Interviewer: The target is a response regulator transcription factor from Pedobacter, possibly just one domain of it.

Target sequence: MNKTIFLLEDDPDISDILAYVLDNSGYRVKATARVSDFCSDIEEQSPDLIILDIMLPDGNGIDVCSKIKHEKKWKNIPVIMMSAAYSAKDNICDQCGADGFISKPFDINQLLKRVEALAS

Starting binder, a 91-residue minibinder: QKLVKEAVKAFENLIENGDPSDEDMDKFIDLIEKIDADEIQNYYFGSKIQTLLAQVMLLIQYLQKRDNRKDARYILRMIIRRFRRRIRKAQ

The predicted pose of the binder on its target:
């Protein structure tokens, strides 16, 4: 049974890299580039893990993570935040309750280990 | 650091020169294999395009460790085509 990962990332190249790597590791990936599309998708189906970029064209991933963690139906879904900003990672987890953090550019093996640990 | 700069220049040349052959792709992939992954992750890149290139380099290294040069070529070619479209639209 394949676990499903929702990915919210507006850079199509980063999104394709993440989807490729995760798919090859046995995950089903549903990728969106806008907060609005992500929010519509999660209302229809709850994933096993969520990966969110902070900087999005129509919102902030921190706000999305906070919304997820305050909803009974979603609060137990693990959330990994992504950012190029080194100094933001401690503040991000405290602000929105994220379960993990990935800096860009990321090591592929480290990404996969983090996803496996949280999605299991 | 010198190899990371060399890889950035090689990638920019691949973008400029258009439709790279499998041989051109292989030369770039071989160059990437020589670079320490920590040097790629810790290198300061001056642009968003160069930062994405760092992510592509790490993916290429991941694929090469799994003996998957076919996918490394495919991904690299796809990324080059997208970068060329971005550069042409910005002009």
């Amino acid at each position: 049974m394949n676990k499903t990962i929702f990915l919210l990332e507006d850079d199509p190249d980063i999104s394709d890299i993440l989807a490729y790597v995760l798919d090859n590791s046995g995950y089903r990936v549903k990728a969106t580039a806008r907060v609005s599309d992500f929010c519509s998708d999660i209302e229809e189906q709850s994933p096993d893990l969520i990966i969110l970029d902070i900087m999005l064209p129509d919102g902030n991933g921190i706000d999305v993570c906070s919304k997820i963690k305050h909803e009974k139906k979603w609060k137990n879904i693990p959330v990994i935040m992504m950012s190029a900003a080194y100094s933001a990672k401690d503040n991000i987890c405290d602000q929105c309750g994220a379960d993990g953090f990935i800096s860009k550019p990321f090591d592929i093996n480290q990404l996969l280990k983090r996803v496996e640990a949280l999605a299991s | 650091q010198k190899l990371v700069k060399e890889a950035v220049k090689a990638f920019e040349n691949l973008i400029e020169n258009g439709d790279p052959s499998d041989e051109d792709m292989d030369k770039f992939i071989d160059l990437i294999e020589k670079i320490d992954a920590d040097e790629i992750q810790n290198y300061y890149f001056g642009s968003k395009i160069q930062t994405l290139l760092a992510q592509v380099m790490l993916l290429i290294q991941y694929l090469q460790k799994r003996d998957n040069r076919k996918d490394a070529r495919y991904i690299l070619r796809m990324i080059i085509r997208r970068f060329r479209r971005r550069i042409r639209k910005a002009q």

What is the site like?

Designer: The target offers nonpolar I14, I17, Y20, V21, I108 and L112 on helices and P105 and F106 on a loop, bordered by acidic D11, D13, D16 and D107. All structures and binding effects here are model predictions, so experiments might disagree.

Interviewer: Each trial alters the best binder so far, the reference. First is L58Q+R66N. In binder helix 4, L58 rests on target P105 and R66 hydrogen-bonds to target N109.

Designer: It ranks lower. Q58 moves to target F106, while N66, probably too short, loses steady contact.

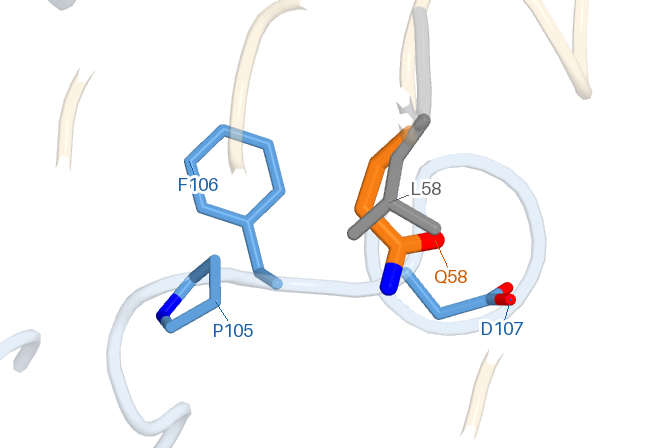
L58Q near target P105, F106 and D107, with the old side chain gray, the new one orange and target residues blue. Dashes in these pictures mark polar contacts in a single prediction; the text counts only contacts that most of the models share.

Interviewer: What about L58M+L59Q+D71S? Besides L58, this changes L59, against target I17 and Y20, and D71 in helix 5, hydrogen-bonded to that tyrosine.

Designer: It is a far poorer predicted binder, with no reliable pose. Polar glutamine may suit that nonpolar patch badly.

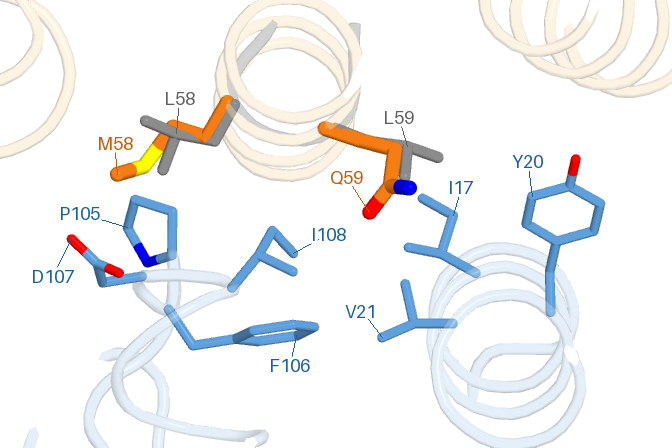
L58M+L59Q near target I17, Y20 and P105.

Interviewer: Next is Y62V+R82Q. Y62 lies against target I108, N109 and L112. R82 forms salt bridges with target D13 and D16 and hydrogen-bonds to the P12 backbone.

Designer: The pair is predicted to destabilize the complex greatly, leaving its arrangement uncertain. Losing either the ring or the positive charge could be responsible.

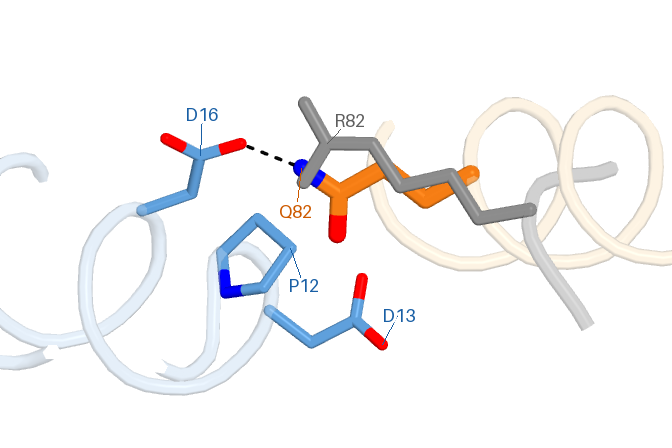
R82Q near target P12, D13 and D16.

Interviewer: And Q55I+L59F+I79M? Q55 touches target I14, P105 and F106, hydrogen-bonding to the F106 backbone. L59 meets target I17 and Y20, and I79 meets target D13.

Designer: This is predicted to boost binding and becomes the reference. I55 loses the hydrogen bond but adds target I17, F59 adds target V21, and M79 stays on D13. Fuller nonpolar coverage plausibly helps, though no substitution is isolated.

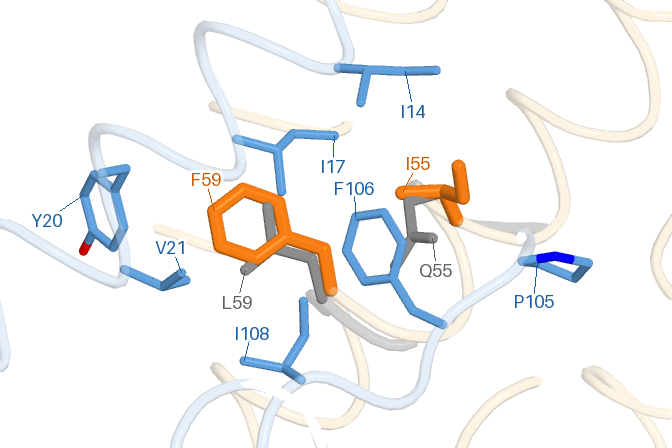
Q55I+L59F near target I14, I17, Y20, V21 and F106.

Interviewer: Now Q41N+L58H+Y62M. Q41, in helix 3, touches target D107 and hydrogen-bonds to the P105 backbone. L58 meets target P105, and Y62 target I108 and L112.

Designer: It ranks far lower and cannot be placed confidently. Removing the tyrosine ring is again a suspect.

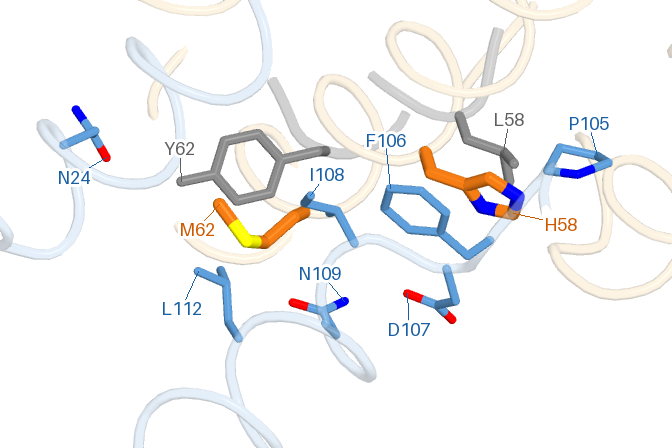
Y62M+L58H near target P105, I108 and L112.

Interviewer: How about Q41E+K65R+R86L? Q41 sits by target P105 and D107, K65 grazes target N109, and R86 forms salt bridges with target D11 and D13.

Designer: Predicted binding diminishes sharply, and no dependable pose emerges. Adding an acid near D107 while removing a partner for other aspartates probably spoils the charge match.

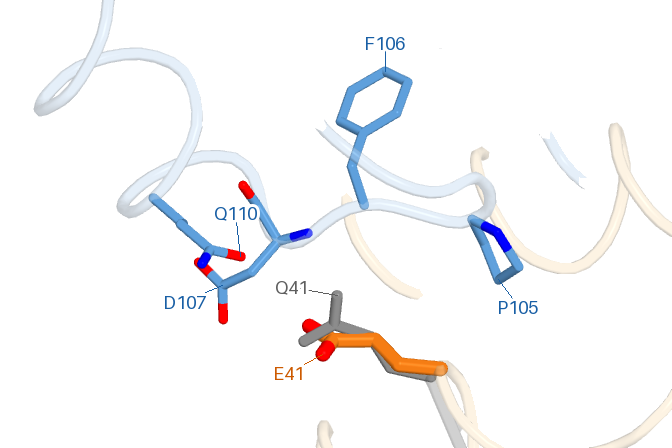
Q41E near target P105, F106 and D107.

Interviewer: Then I40D+A54W+F59W. I40 brushes target P105, A54 rests on it, and F59 covers target I17, Y20 and V21.

Designer: That makes a much poorer predicted binder. D40 has no stable contact. W54 touches target I14 and K104 through F106, hydrogen-bonding to the F106 backbone, while W59 trades target V21 for D16. The pose shifts and binder Q41 loses its contacts, suggesting the tryptophans are too bulky.

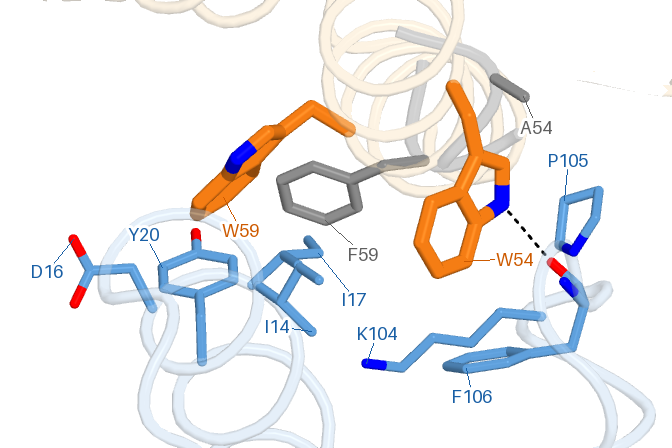
F59W+A54W near target I17, Y20, P105 and F106.

Interviewer: What of L63A+R66A+R86K? L63 leans on target Y20, R66 now only skims target N109, and R86 pairs with target D11 and D13.

Designer: The variant ranks lower. Neither alanine holds a contact, and K86 keeps only the D13 salt bridge. Shorter reach may explain it.

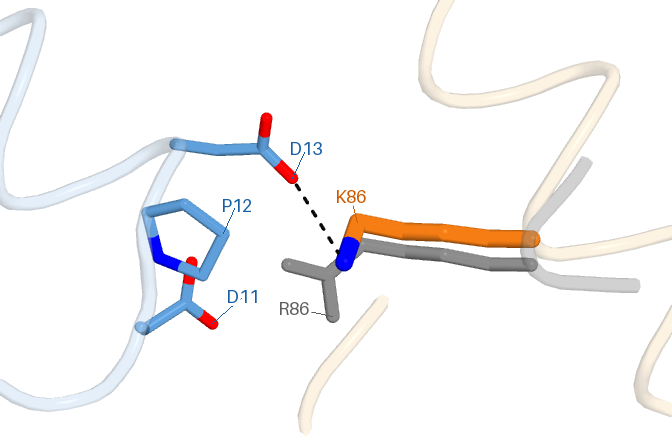
R86K near target D11, P12 and D13.

Interviewer: Next, K2P+Q41A+Y43F. K2 in helix 1 and Y43 in a loop have no steady partners, while Q41 engages target P105 and D107.

Designer: These are predicted to stabilize the complex and are carried forward. P2 and F43 remain unengaged. A41 gives up the hydrogen bond and sits against target F106 and D107, while binder F45 and T51 gain target P105. A small side chain may let that loop nestle closer.

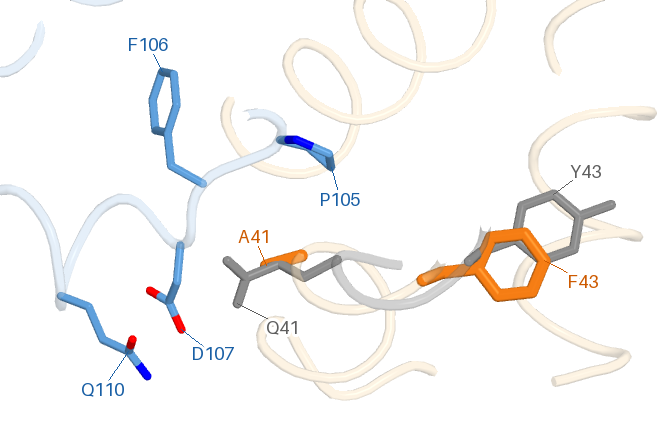
Q41A+Y43F near target P105, F106 and D107.

Interviewer: And D67E+F83I? D67, in a loop, has no lasting contact, and F83, in helix 5, just brushes target D13.

Designer: It is a better predicted binder and the new reference. E67 hydrogen-bonds to target Y20, plausibly thanks to its extra length, and binder R82 gains a hydrogen bond to the target's P12 backbone. I83 still only grazes D13, though it may contribute indirectly.

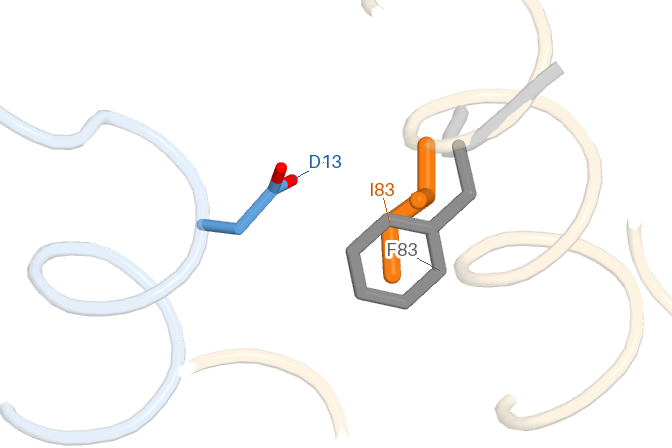
F83I near target D13.

Interviewer: Now F59Y+R82Y. F59 sits among target I17, Y20, V21 and I108, and R82 engages target P12, D13 and D16.

Designer: It ranks far lower, without a trustworthy pose. A hydroxyl may be unwelcome in the nonpolar patch, and tyrosine cannot replace arginine's salt bridges.

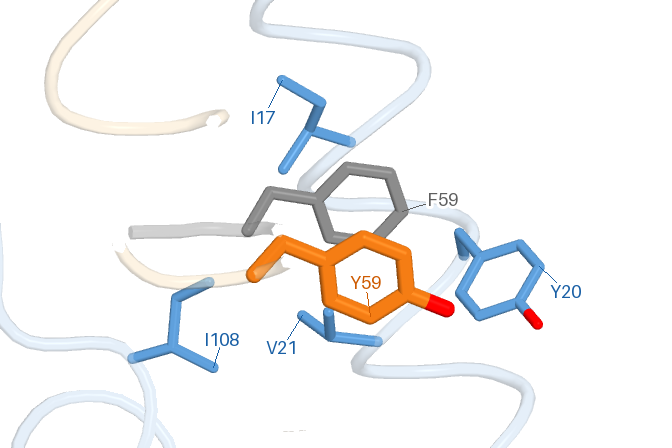
F59Y overlaid on the earlier design's pose, near target I17, Y20, V21 and I108.

Interviewer: How does K48P+L58Q+K65Q fare? All lie in helix 4, where neither lysine has a steady contact and L58 skims target P105, F106 and I108.

Designer: They are predicted to diminish binding greatly. Yet Q58 meets target F106 and hydrogen-bonds to its backbone, Q65 grazes target N109, and P48 stays unengaged. The contacts don't explain the drop, though proline might disturb the helix.

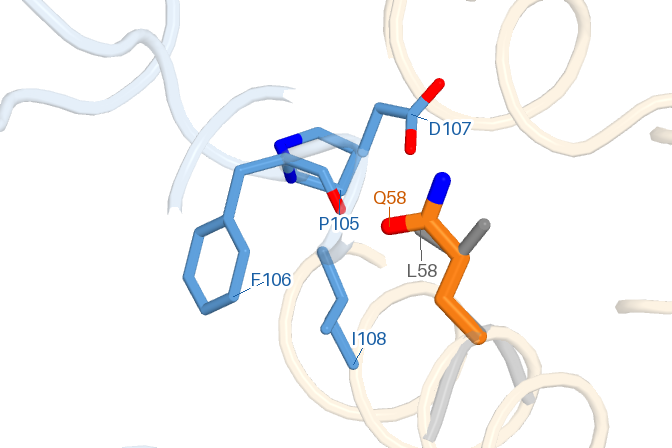
L58Q near target P105, F106 and I108.

Interviewer: Consider A41F+Y62E+M79F. A41 touches target F106 and D107, and M79 target D13. Y62 now lies against target Y20, V21 and I108 and hydrogen-bonds to N24.

Designer: The complex is predicted to be strongly destabilized, with no convincing pose. Glutamate brings charge to a nonpolar surface, and the phenylalanines may crowd their neighbors.

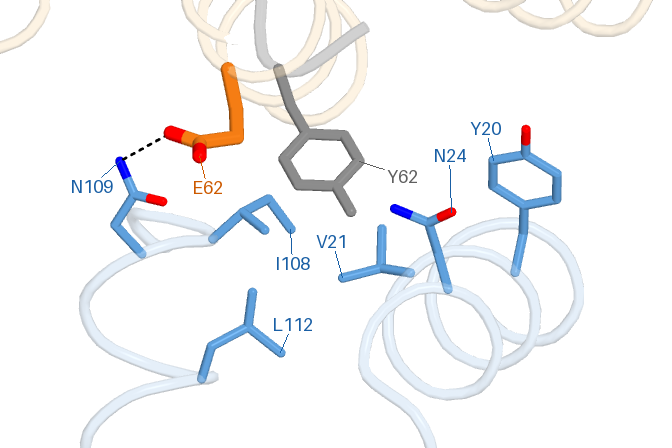
Y62E near target Y20, V21, N24 and I108.

Interviewer: What about I55Q+K65E+R82K? I55 touches target I14, I17 and K104 through F106, K65 has no steady partner, and R82 engages target P12, D13 and D16.

Designer: It ranks about level, so the reference stays. Q55 loses target I17 and K104 but regains the F106 backbone hydrogen bond, and E65 grazes target N109. K82 loses the P12 bond but retains the salt bridges, suggesting that charge is what matters there.

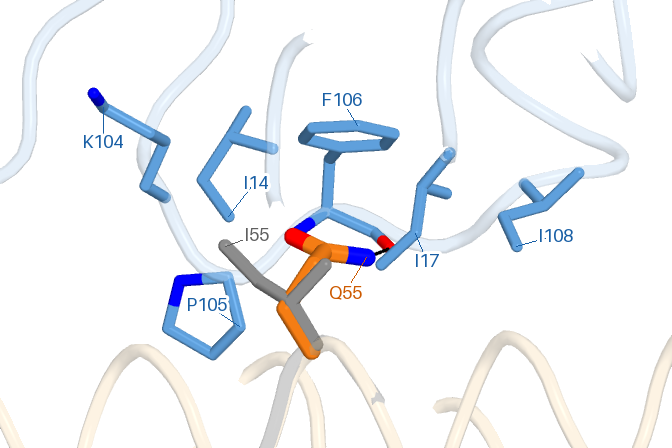
I55Q near target I14, I17, P105 and F106.

Interviewer: Then F59W+L63F+M79L. F59 covers target I17, Y20, V21 and I108, L63 meets target Y20, and M79 target D13.

Designer: This is a far poorer predicted binder, whose placement is unresolved. Larger rings on neighboring helical turns may overfill the space.

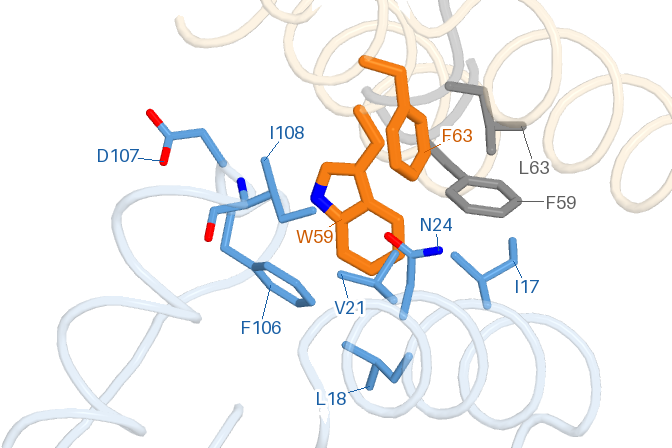
F59W+L63F near target I17, V21 and I108.

Interviewer: And D36S+I49F? Neither D36, in a loop, nor I49, in helix 4, steadily touches the target.

Designer: Predicted binding is essentially unchanged, and the reference stands. Both positions stay out of contact, which probably explains the tolerance, although binder D38 comes near the like-charged target D107.

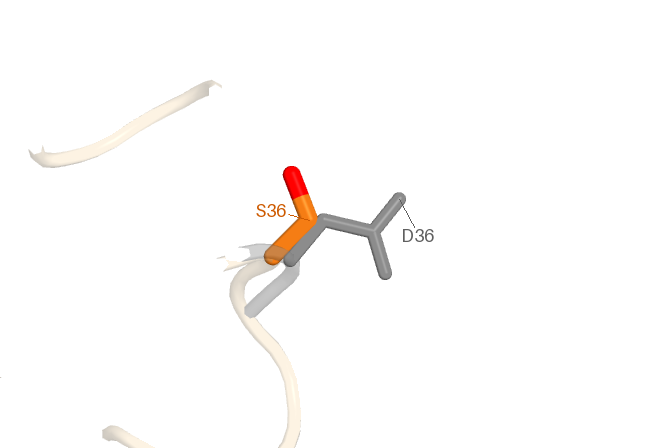
D36S, with no target residue close enough to draw.

Interviewer: Next is F28L+D38P. F28, in helix 2, has no steady target contact, and D38, in helix 3, skims target D107.

Designer: It ranks much lower. Neither new residue engages the target, and binder F45 loses target P105. The contacts explain little, so the binder's own fold may be affected.

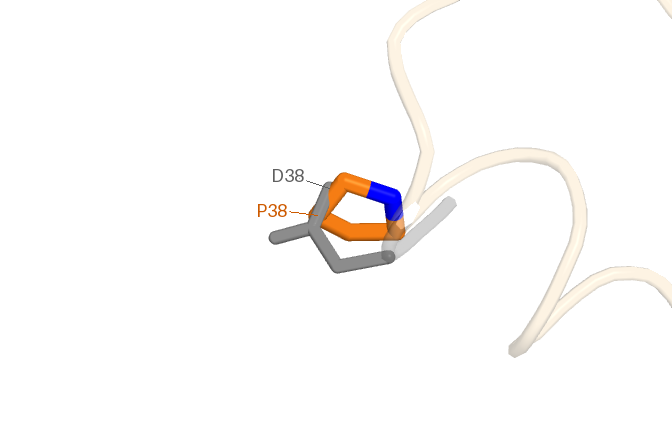
D38P, with no target residue within drawing range.

Interviewer: What about A41G+F59R+L63R? A41 meets target F106 and D107, F59 target I17, Y20, V21 and I108, and L63 target Y20.

Designer: They are predicted to diminish binding severely, and no credible pose remains. The arginines probably put charge where the target needs nonpolar cover, and glycine may loosen helix 3.

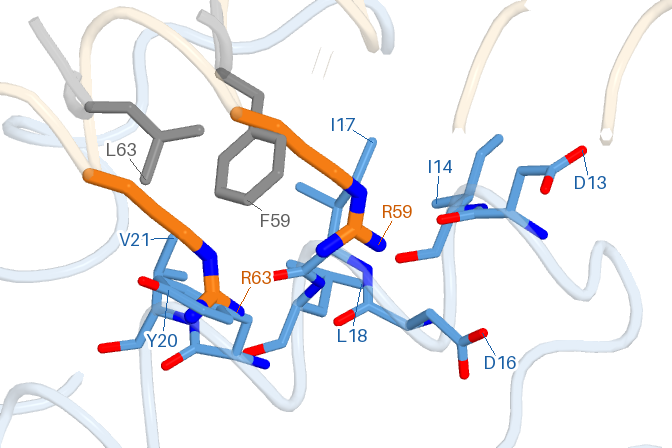
F59R+L63R overlaid on the earlier design's pose, near target I17, Y20 and V21.

Interviewer: Which design is best overall?

Designer: The one combining Q55I+L59F+I79M, K2P+Q41A+Y43F and D67E+F83I. It ranks far higher than the start, with a confidently predicted interface.

Its sequence: QPLVKEAVKAFENLIENGDPSDEDMDKFIDLIEKIDADEIANFYFGSKIQTLLAIVMLFIQYLQKRENRKDARYILRMMIRRIRRRIRKAQ

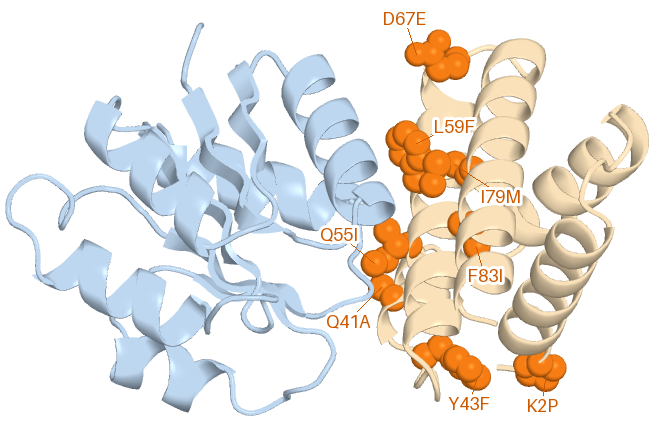
The whole final complex, with the target pale blue, the binder pale orange and side chains differing from the start as orange spheres.

Interviewer: What does this target want from a binder?

Designer: The predictions favor a nonpolar face on helix 4. That means phenylalanine at 59 over target I17, Y20, V21 and I108, tyrosine at 62 reaching target N24, and leucine at 63 against target Y20, which binder E67 also hydrogen-bonds. Alanines at 41 and 54 suit the target's P105 loop, while 55 appears to accept isoleucine or glutamine. Helix 5 should face the target's aspartates with positive charge, arginine or possibly lysine at 82 and arginine at 86.

Since substitutions came in groups, individual preferences remain inferences. Still, the predictions argue against polar, charged or oversized residues at 59, losing the ring at 62, bulk at 41 or 54, neutralizing 82 or 86, and prolines at helical positions 38 and 48.